The target is an integrase DNA-binding domain-containing protein from Bacillota.

Target sequence: MQRRKDNKGRVLKDGEVYRKSDGLYMYRWTVKNGKRHTIYDATLEGLREKEEKIQRDLAEGIRIPE

Starting minibinder sequence: SRLERYRRLIVKLLSAAAGDSPEDMEPDDMSNESIASYVEAAIILLRKKGKIPKKAFRRIMRVAKRLRKGDEEAIEELVALLRRLKSQ

A model of the two together, with the target as the first chain:
Amino acid sequence: MQRRKDNKGRVLKDGEVYRKSDGLYMYRWTVKNGKRHTIYDATLEGLREKEEKIQRDLAEGIRIPE
Amino acid sequence: SRLERYRRLIVKLLSAAAGDSPEDMEPDDMSNESIASYVEAAIILLRKKGKIPKKAFRRIMRVAKRLRKGDEEAIEELVALLRRLKSQ
């Protein structure tokens, strides 16, 4: 399948979406309870900073003993 | 609920200001973080296009930060600011 790219030719990761109409970046993910979440940023770099925090928080929650 | 309607209105008003169709919005997460990040991103993009004054940009950014912290008054203030911006 063709790789999805933003307007600068950068390859988007799974869950990342670039909206050409206004230039908005989005990141979507699903947590264990099935709920879907979306966050937004005006830049890919800013979006990815938020993604890293989200993924770190999820990994820490997964490692917490039940 | 009334707060959920206001959150959808924020998305609609910002999308209209950006020139997007409201049908292209996919607000499947109406959490404070999702809405606040959308507002911040949208207002930055509008500022880059020269569509809003610096003073309005700063105020909307501050209100979005309050929304992220769960301030329900921020939702109503944001709706009012966005409507005023549209009427100009």

Every structure and outcome here is a computed prediction, and none has been measured in an experiment.

Should a binder with leucine in place of Ser34 and phenylalanine in place of Ser37 be considered a gain-of-binding design? No, it is predicted to lose a great deal of binding. In the starting sequence, these serines on the binder's second helix hydrogen-bond to the target backbone, Ser34 at Thr38 and Ser37 at Tyr40. Neither new side chain can make such a bond, which may be why no reliable complex emerges. The starting design remains the parent sequence, the best so far and the one that receives new mutations.

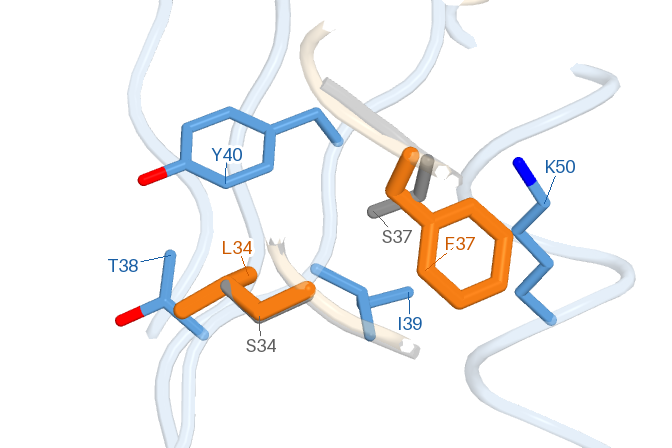
Binder Leu34 and Phe37 overlaid on the parent pose near target Thr38 and Tyr40, with old side chains gray, new ones orange and target residues blue. The close-ups each come from a single predicted structure, whose polar contacts are dashed; the text goes by what most predictions agree on, which may be fewer bonds.

Is binding up, down or flat with leucine in place of the binder's Asp20 and asparagine in place of its Met25? Flat, by prediction, so the parent sequence stays. Loop residue Asp20 forms a salt bridge with target Arg19 and a hydrogen bond with target Ser21, but sits near the like charge of target Asp22. Leucine simply rests against that aspartate, so lost attraction and relieved repulsion may cancel. Binder Asn25 gives up the methionine's contact with target Arg19.

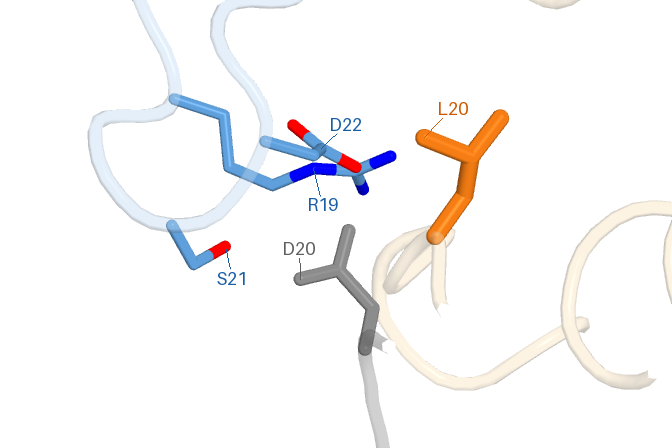
Leucine in place of binder Asp20, beside target Arg19, Ser21 and Asp22.

Is it true that asparagine in place of the binder's Asp29 and leucine in place of its Lys49 would leave binding unaffected? No, predicted binding drops sharply. Asp29, in the loop, lies against target His37 and hydrogen-bonds to the backbone of target Thr38, while Lys49, on the second helix, only grazes target Ser21 and Asp22. The design cannot be placed on the target with confidence, and the old contacts do not reveal which mutation is responsible.

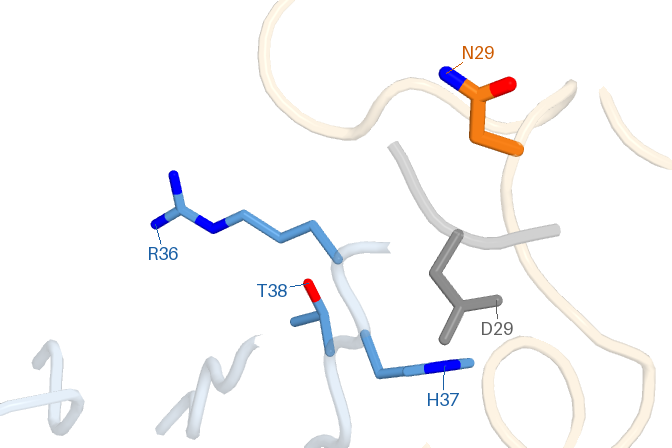
Asparagine in place of binder Asp29, overlaid on the parent pose near target His37 and Thr38.

Does glutamate in place of the binder's Asp29, with glutamine in place of its Ala42, hurt binding? No, it is predicted to help. On the second helix, the alanine scarcely reaches target Leu24, whereas the longer glutamine hydrogen-bonds to target Asp22. Binder Glu29 loses the aspartate's contacts and finds no steady replacement. The new hydrogen bond is a plausible source of the gain, though the mutations are not tested apart. Both are carried forward in the new parent sequence.

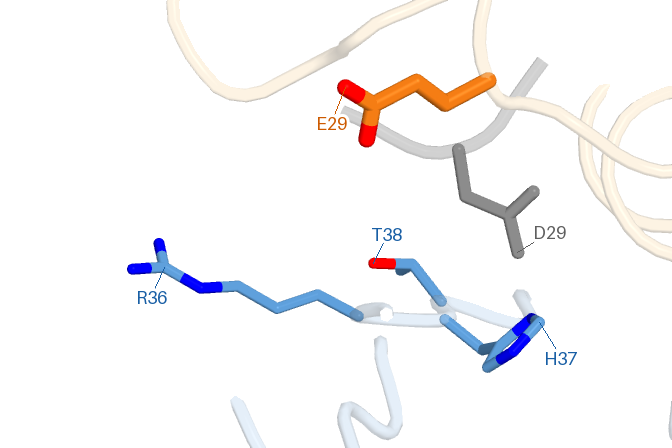
Glutamate in place of binder Asp29, near target Arg36, His37 and Thr38.

Where does leucine in place of the binder's Met25, with lysine in place of its Leu45, belong: stronger binder, weaker binder or no change? It is predicted to be a much weaker binder. In the parent sequence, Met25 now lies against target Tyr40, and Leu45, on the second helix, covers target Gly23, Leu24 and Ala42. No convincing bound arrangement survives, perhaps because lysine brings a charge onto that nonpolar patch.

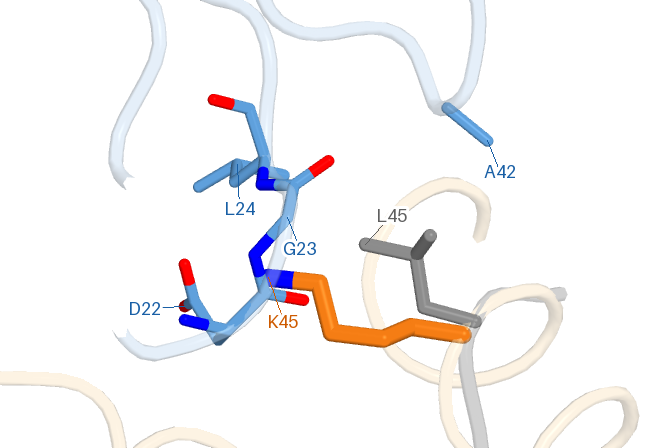
Lysine in place of binder Leu45, overlaid on the parent pose near target Gly23, Leu24 and Ala42.

Should aspartate in place of the binder's Glu33, with tryptophan in place of its Ser37, count as a gain of binding? No, the predicted loss is large. Glu33, on the second helix, leans on target Ile39, and aspartate has less reach. Tryptophan puts a double ring where serine closely approaches the backbone of target Tyr40. Crowding is a reasonable guess, but the modelled complex is too uncertain to show it.

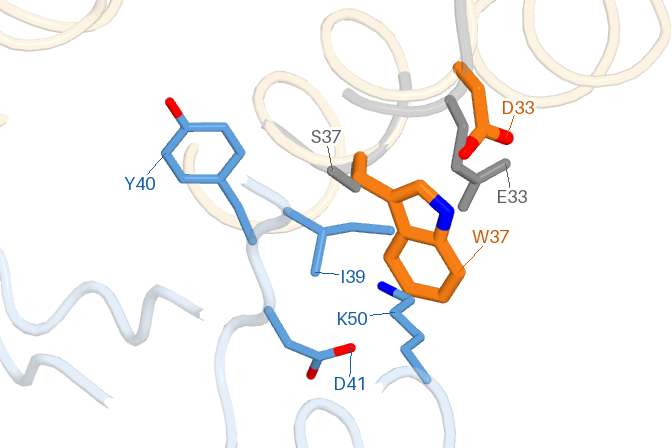
Binder Asp33 and Trp37 overlaid on the parent pose near target Ile39, Tyr40 and Lys50.

Does binding go up, go down or stay flat with histidine in place of the binder's Ser31 and phenylalanine in place of its Ser37? It goes far down in the prediction. Phe37 lies against target Ile39, Tyr40 and Lys50, but the serine's bond to the backbone is gone. In the loop, His31 trades contact with target Glu66 for a faint brush with target His37. Salt bridges appear from binder Glu23 to target Arg28 and from binder Glu29 to target Arg36, yet these additions apparently cannot repay what is lost.

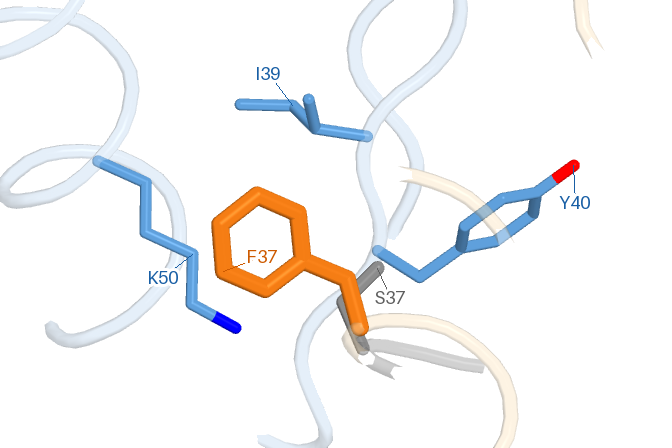
Phenylalanine in place of binder Ser37, beside target Ile39, Tyr40 and Lys50.

Would lysine in place of the binder's Met25 and asparagine in place of its Ser31 leave binding unaffected? Yes, predicted binding is essentially unaffected, and the parent sequence stays. Lys25 leaves target Tyr40 to lie against target Arg19, despite their shared positive charge. Asn31 loses target Glu66 and just skims target His37. These loop positions seem forgiving, possibly because a loop can adjust around a new side chain.

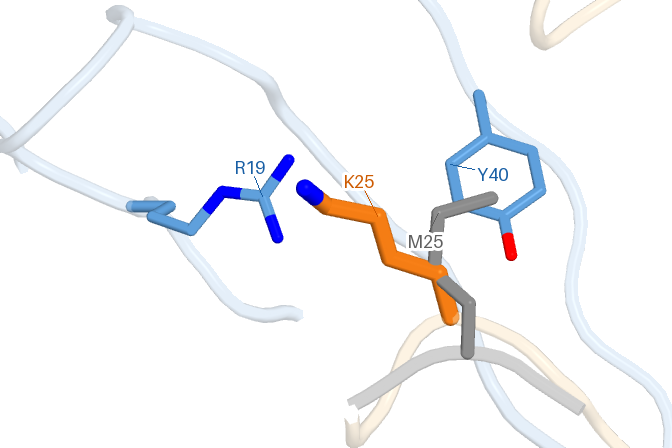
Lysine in place of binder Met25, with target Arg19 and Tyr40.

Does threonine in place of the binder's Asp24, with glutamate in place of its Tyr38, hurt binding? Yes, it is predicted to hurt badly. Tyr38, on the second helix, spans target Leu24 and Tyr40, while glutamate keeps only the latter. Thr24 loses the aspartate's marginal loop contacts with target Arg19 and Arg28. Elsewhere the binder's loop gains bonds to target Arg36 and Thr38 and loses its bond to target Ser21. A carboxylate is probably a poor substitute for a ring on this largely hydrophobic surface.

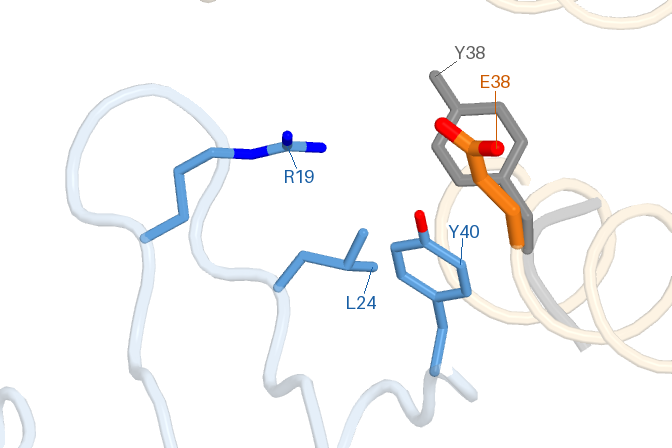
Glutamate in place of binder Tyr38, near target Leu24 and Tyr40.

Which bin fits isoleucine in place of the binder's Met25 and alanine in place of its Glu33: stronger binder, weaker binder or no change? Weaker binder, as modelled. Ile25 still rests on target Tyr40, but Ala33 hardly reaches target Ile39, which the glutamate lay against. That lost packing is the visible difference, although a branched isoleucine might also constrain the loop.

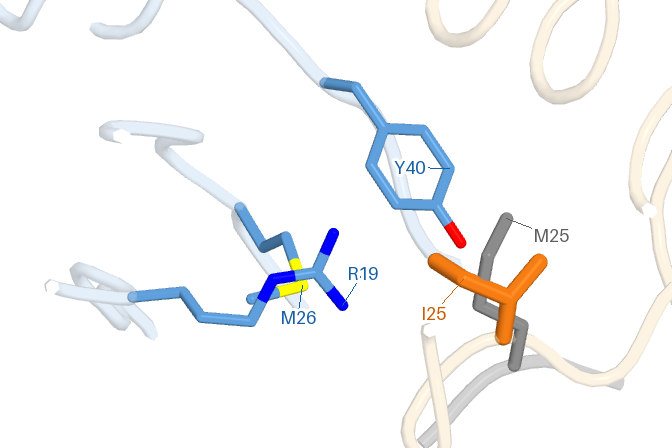
Isoleucine in place of binder Met25, near target Arg19, Met26 and Tyr40.

Is a binder with leucine in place of Ala18 and asparagine in place of Ala41 a gain-of-binding design? No, it is expected to lose binding heavily. Ala18, on the first helix, is at the fringe near target Asp22. Ala41, on the second, nestles against target Tyr40, Asp41 and Ala42, where there may be no room for a larger, polar group. With no dependable structure for the complex, that remains an inference.

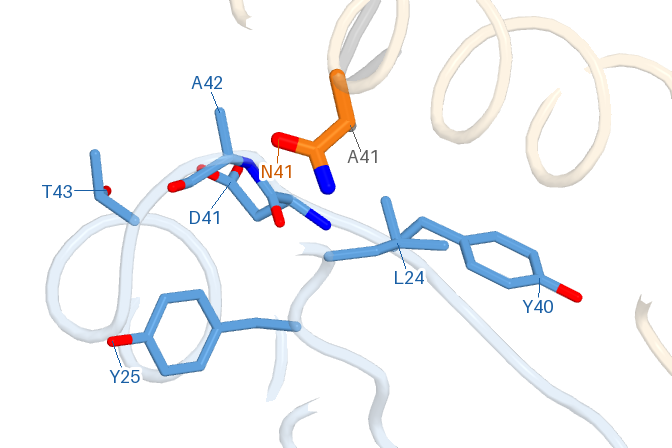
Asparagine in place of binder Ala41, overlaid on the parent pose near target Tyr40, Asp41 and Ala42.

Up, down or flat: where does binding go with alanine in place of the binder's Ser34 and glutamate in place of its Ser37? Steeply down, the prediction says. The hydroxyls that meet the target backbone at Thr38 and Tyr40 are both removed, and the binder finds no well-defined seat. Alanine is small and glutamate is polar, but neither is likely to donate a side-chain hydrogen bond as serine can.

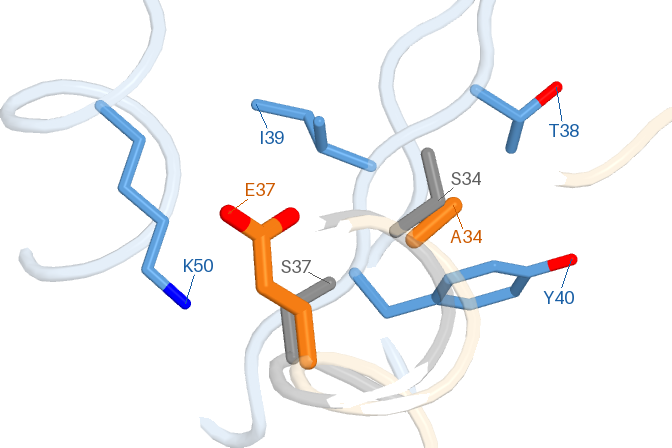
Binder Ala34 and Glu37 in place of the serines, near target Thr38, Tyr40 and Lys50.

Is it true that tryptophan in place of the binder's Ala41 and lysine in place of its Gln42 would make no difference? No, computed binding falls a long way. Tryptophan puts the largest side chain where a methyl group meets target Tyr40, Asp41 and Ala42, and lysine replaces the glutamine that bonds to target Asp22. Lysine could in principle pair with that aspartate, so the tryptophan's bulk is the likelier problem, though there is no trustworthy complex to inspect.

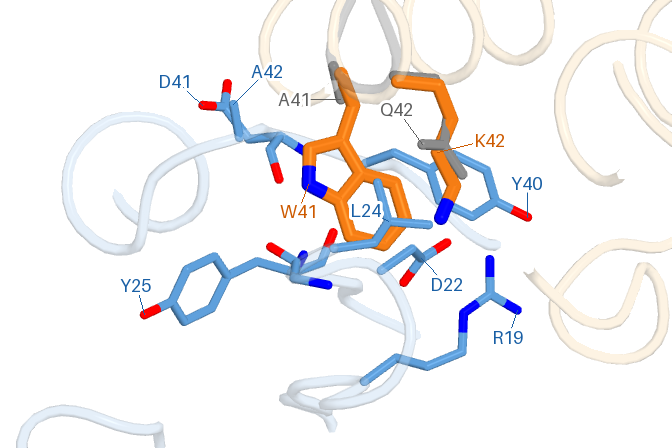
Binder Trp41 and Lys42 overlaid on the parent pose near target Asp22, Leu24, Tyr40 and Ala42.

Does glutamate in place of the binder's Asp24, with aspartate in place of its Ser37, hurt binding? Yes, the predicted damage is severe. Glu24 loses only glancing contacts with target Arg19 and Arg28. Asp37 stays against target Tyr40 and even forms a salt bridge with target Lys50, but no longer bonds to the backbone. This suggests that an attractive charge pair cannot stand in for the serine's hydrogen bond.

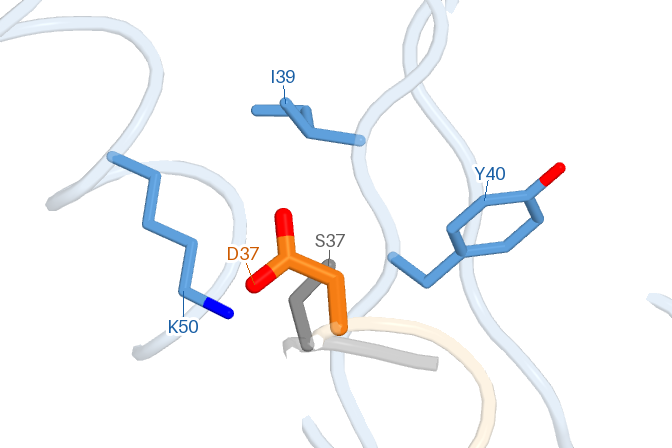
Aspartate in place of binder Ser37, beside target Tyr40 and Lys50.

Does isoleucine in place of the binder's Ser37, with asparagine in place of its Lys49, give a stronger binder, a weaker binder or no change? A far weaker binder is predicted. In the parent sequence both residues hydrogen-bond to the target backbone, Ser37 at Tyr40 and Lys49 at Asp22. Isoleucine has no polar group and asparagine may be too short, so both bonds could be lost, though the binder's placement is too doubtful to tell.

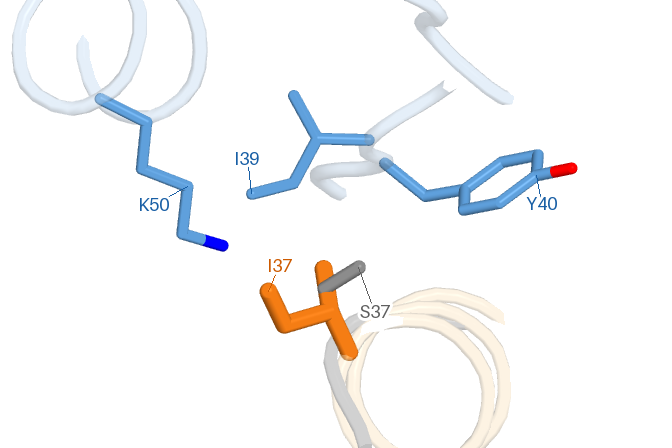
Isoleucine in place of binder Ser37, overlaid on the parent pose near target Ile39, Tyr40 and Lys50.

Should threonine in place of the binder's Ser37, with leucine in place of its Ile44, be considered a gain of binding? No, this design suffers a large predicted loss. Threonine keeps a hydroxyl, and leucine is as hydrophobic as the isoleucine that rests on target Ala42 from the second helix. Even so, no credible complex forms. Threonine's extra methyl may obstruct the approach to target Tyr40, or the changed shape at binder position 44 may matter.

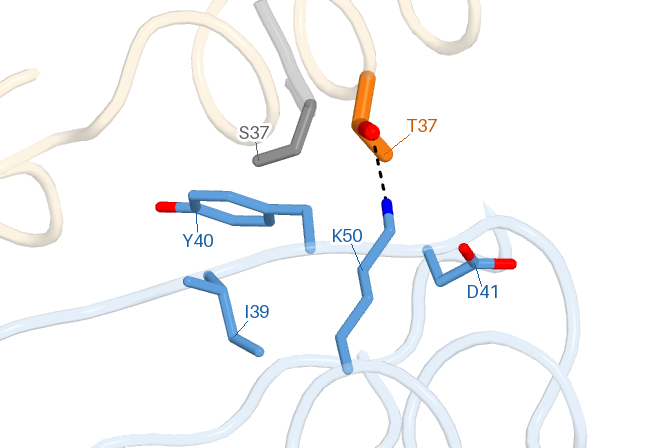
Threonine in place of binder Ser37, near target Ile39, Tyr40 and Asp41.

Is binding up, down or flat when the current parent sequence takes leucine in place of Asp20 and asparagine in place of Met25? Up, by prediction. Leu20 gives up the aspartate's polar bonds, ends the repulsion with target Asp22, and lies against both that residue and target Arg19. Asn25 leaves target Tyr40 and only brushes target Arg19, onto which binder Asp24 now settles. This pair was neutral before the binder carried Glu29 and Gln42, so context matters, perhaps through the added packing around the arginine. Both mutations join the parent sequence.

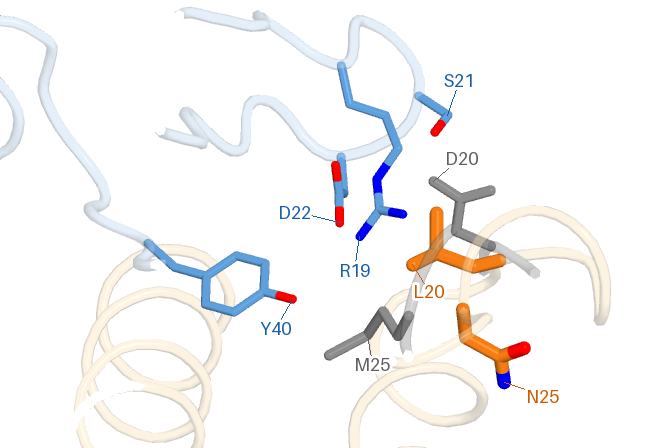
Binder Leu20 and Asn25 in place of Asp20 and Met25, near target Arg19, Asp22 and Tyr40.

Is it true that phenylalanine in place of the binder's Tyr38 and threonine in place of its Ile44 would leave binding unaffected? No, modelled binding drops. Phe38 keeps target Tyr40 but loses target Leu24, while Thr44 still meets target Ala42, with a smaller and more polar side chain. At target Arg19, binder Asn25 gains a hydrogen bond as binder Asp24 loses its contact. Either mutation could contribute to the decline.

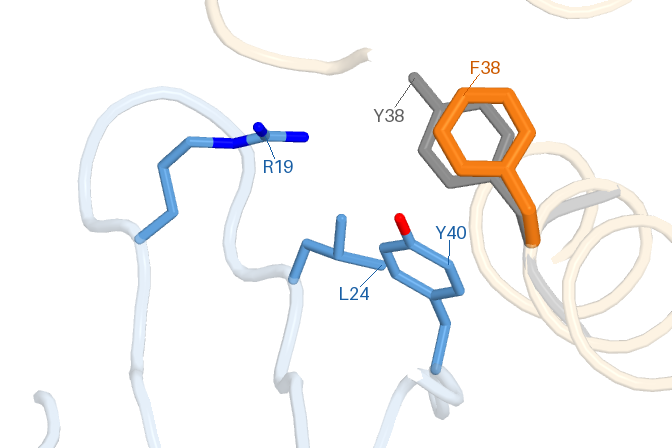
Phenylalanine in place of binder Tyr38, near target Leu24 and Tyr40.

Does glutamate in place of the binder's Asp28, with phenylalanine in place of its Tyr38, hurt binding? Yes, it is predicted to hurt. Loop residue Asp28 has no steady partner, and glutamate merely skims target Arg28, Arg36, Thr38 and Tyr40. Binder Glu29 gains contact with target His37, but Phe38 again loses target Leu24, and binder Asp24 again leaves target Arg19. The repetition suggests that the tyrosine's hydroxyl helps set the fit, although no design tests it alone.

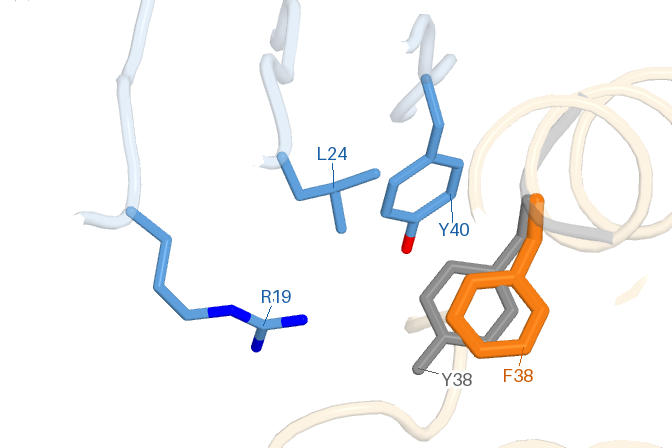
Phenylalanine in place of binder Tyr38, with target Arg19, Leu24 and Tyr40.

The best design overall has leucine in place of Asp20, asparagine in place of Met25, glutamate in place of Asp29 and glutamine in place of Ala42. It is predicted to bind better than the start, through a confidently modelled interface in which binder Glu29 also forms a salt bridge with target Lys35.

Final sequence: SRLERYRRLIVKLLSAAAGLSPEDNEPDEMSNESIASYVEAQIILLRKKGKIPKKAFRRIMRVAKRLRKGDEEAIEELVALLRRLKSQ

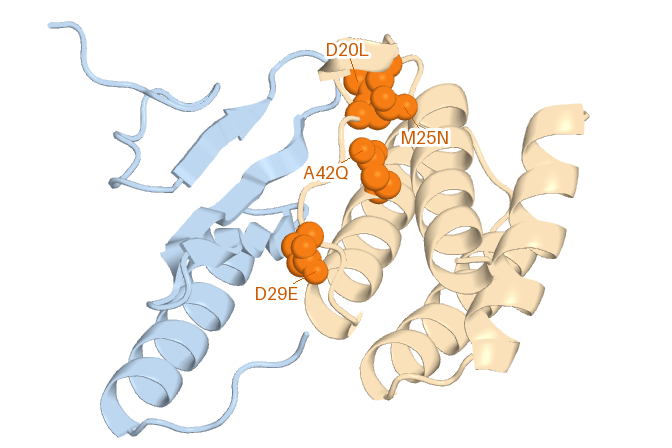
The final complex, with the target pale blue, the binder pale orange and side chains that differ from the start as orange spheres.

The predictions favor a binder that lays its second helix along the target from Thr38 to Ala42 and across target Leu24. Because the mutations come in pairs, the preference at each position is inferred. Binder positions 34 and 37 favor serine, which hydrogen-bonds to the target backbone. Every design that replaces Ser37 fares far worse, whether the substitute is aromatic, acidic or branched. Binder position 41 favors a small alanine, position 38 a tyrosine spanning target Leu24 and Tyr40, and positions 44 and 45 the hydrophobic isoleucine and leucine.

Around that core, the predictions favor binder Gln42 and Lys49 as hydrogen-bond partners for target Asp22 and, once Glu29 and Gln42 are present, an uncharged Leu20 together with Asn25. Binder loop positions 25 and 31 appear more tolerant. The changes to avoid are added bulk at binder positions 37 and 41, charge at 38 and 45, and giving up a hydrogen bond to the target's Tyr40 backbone for extra packing or a salt bridge.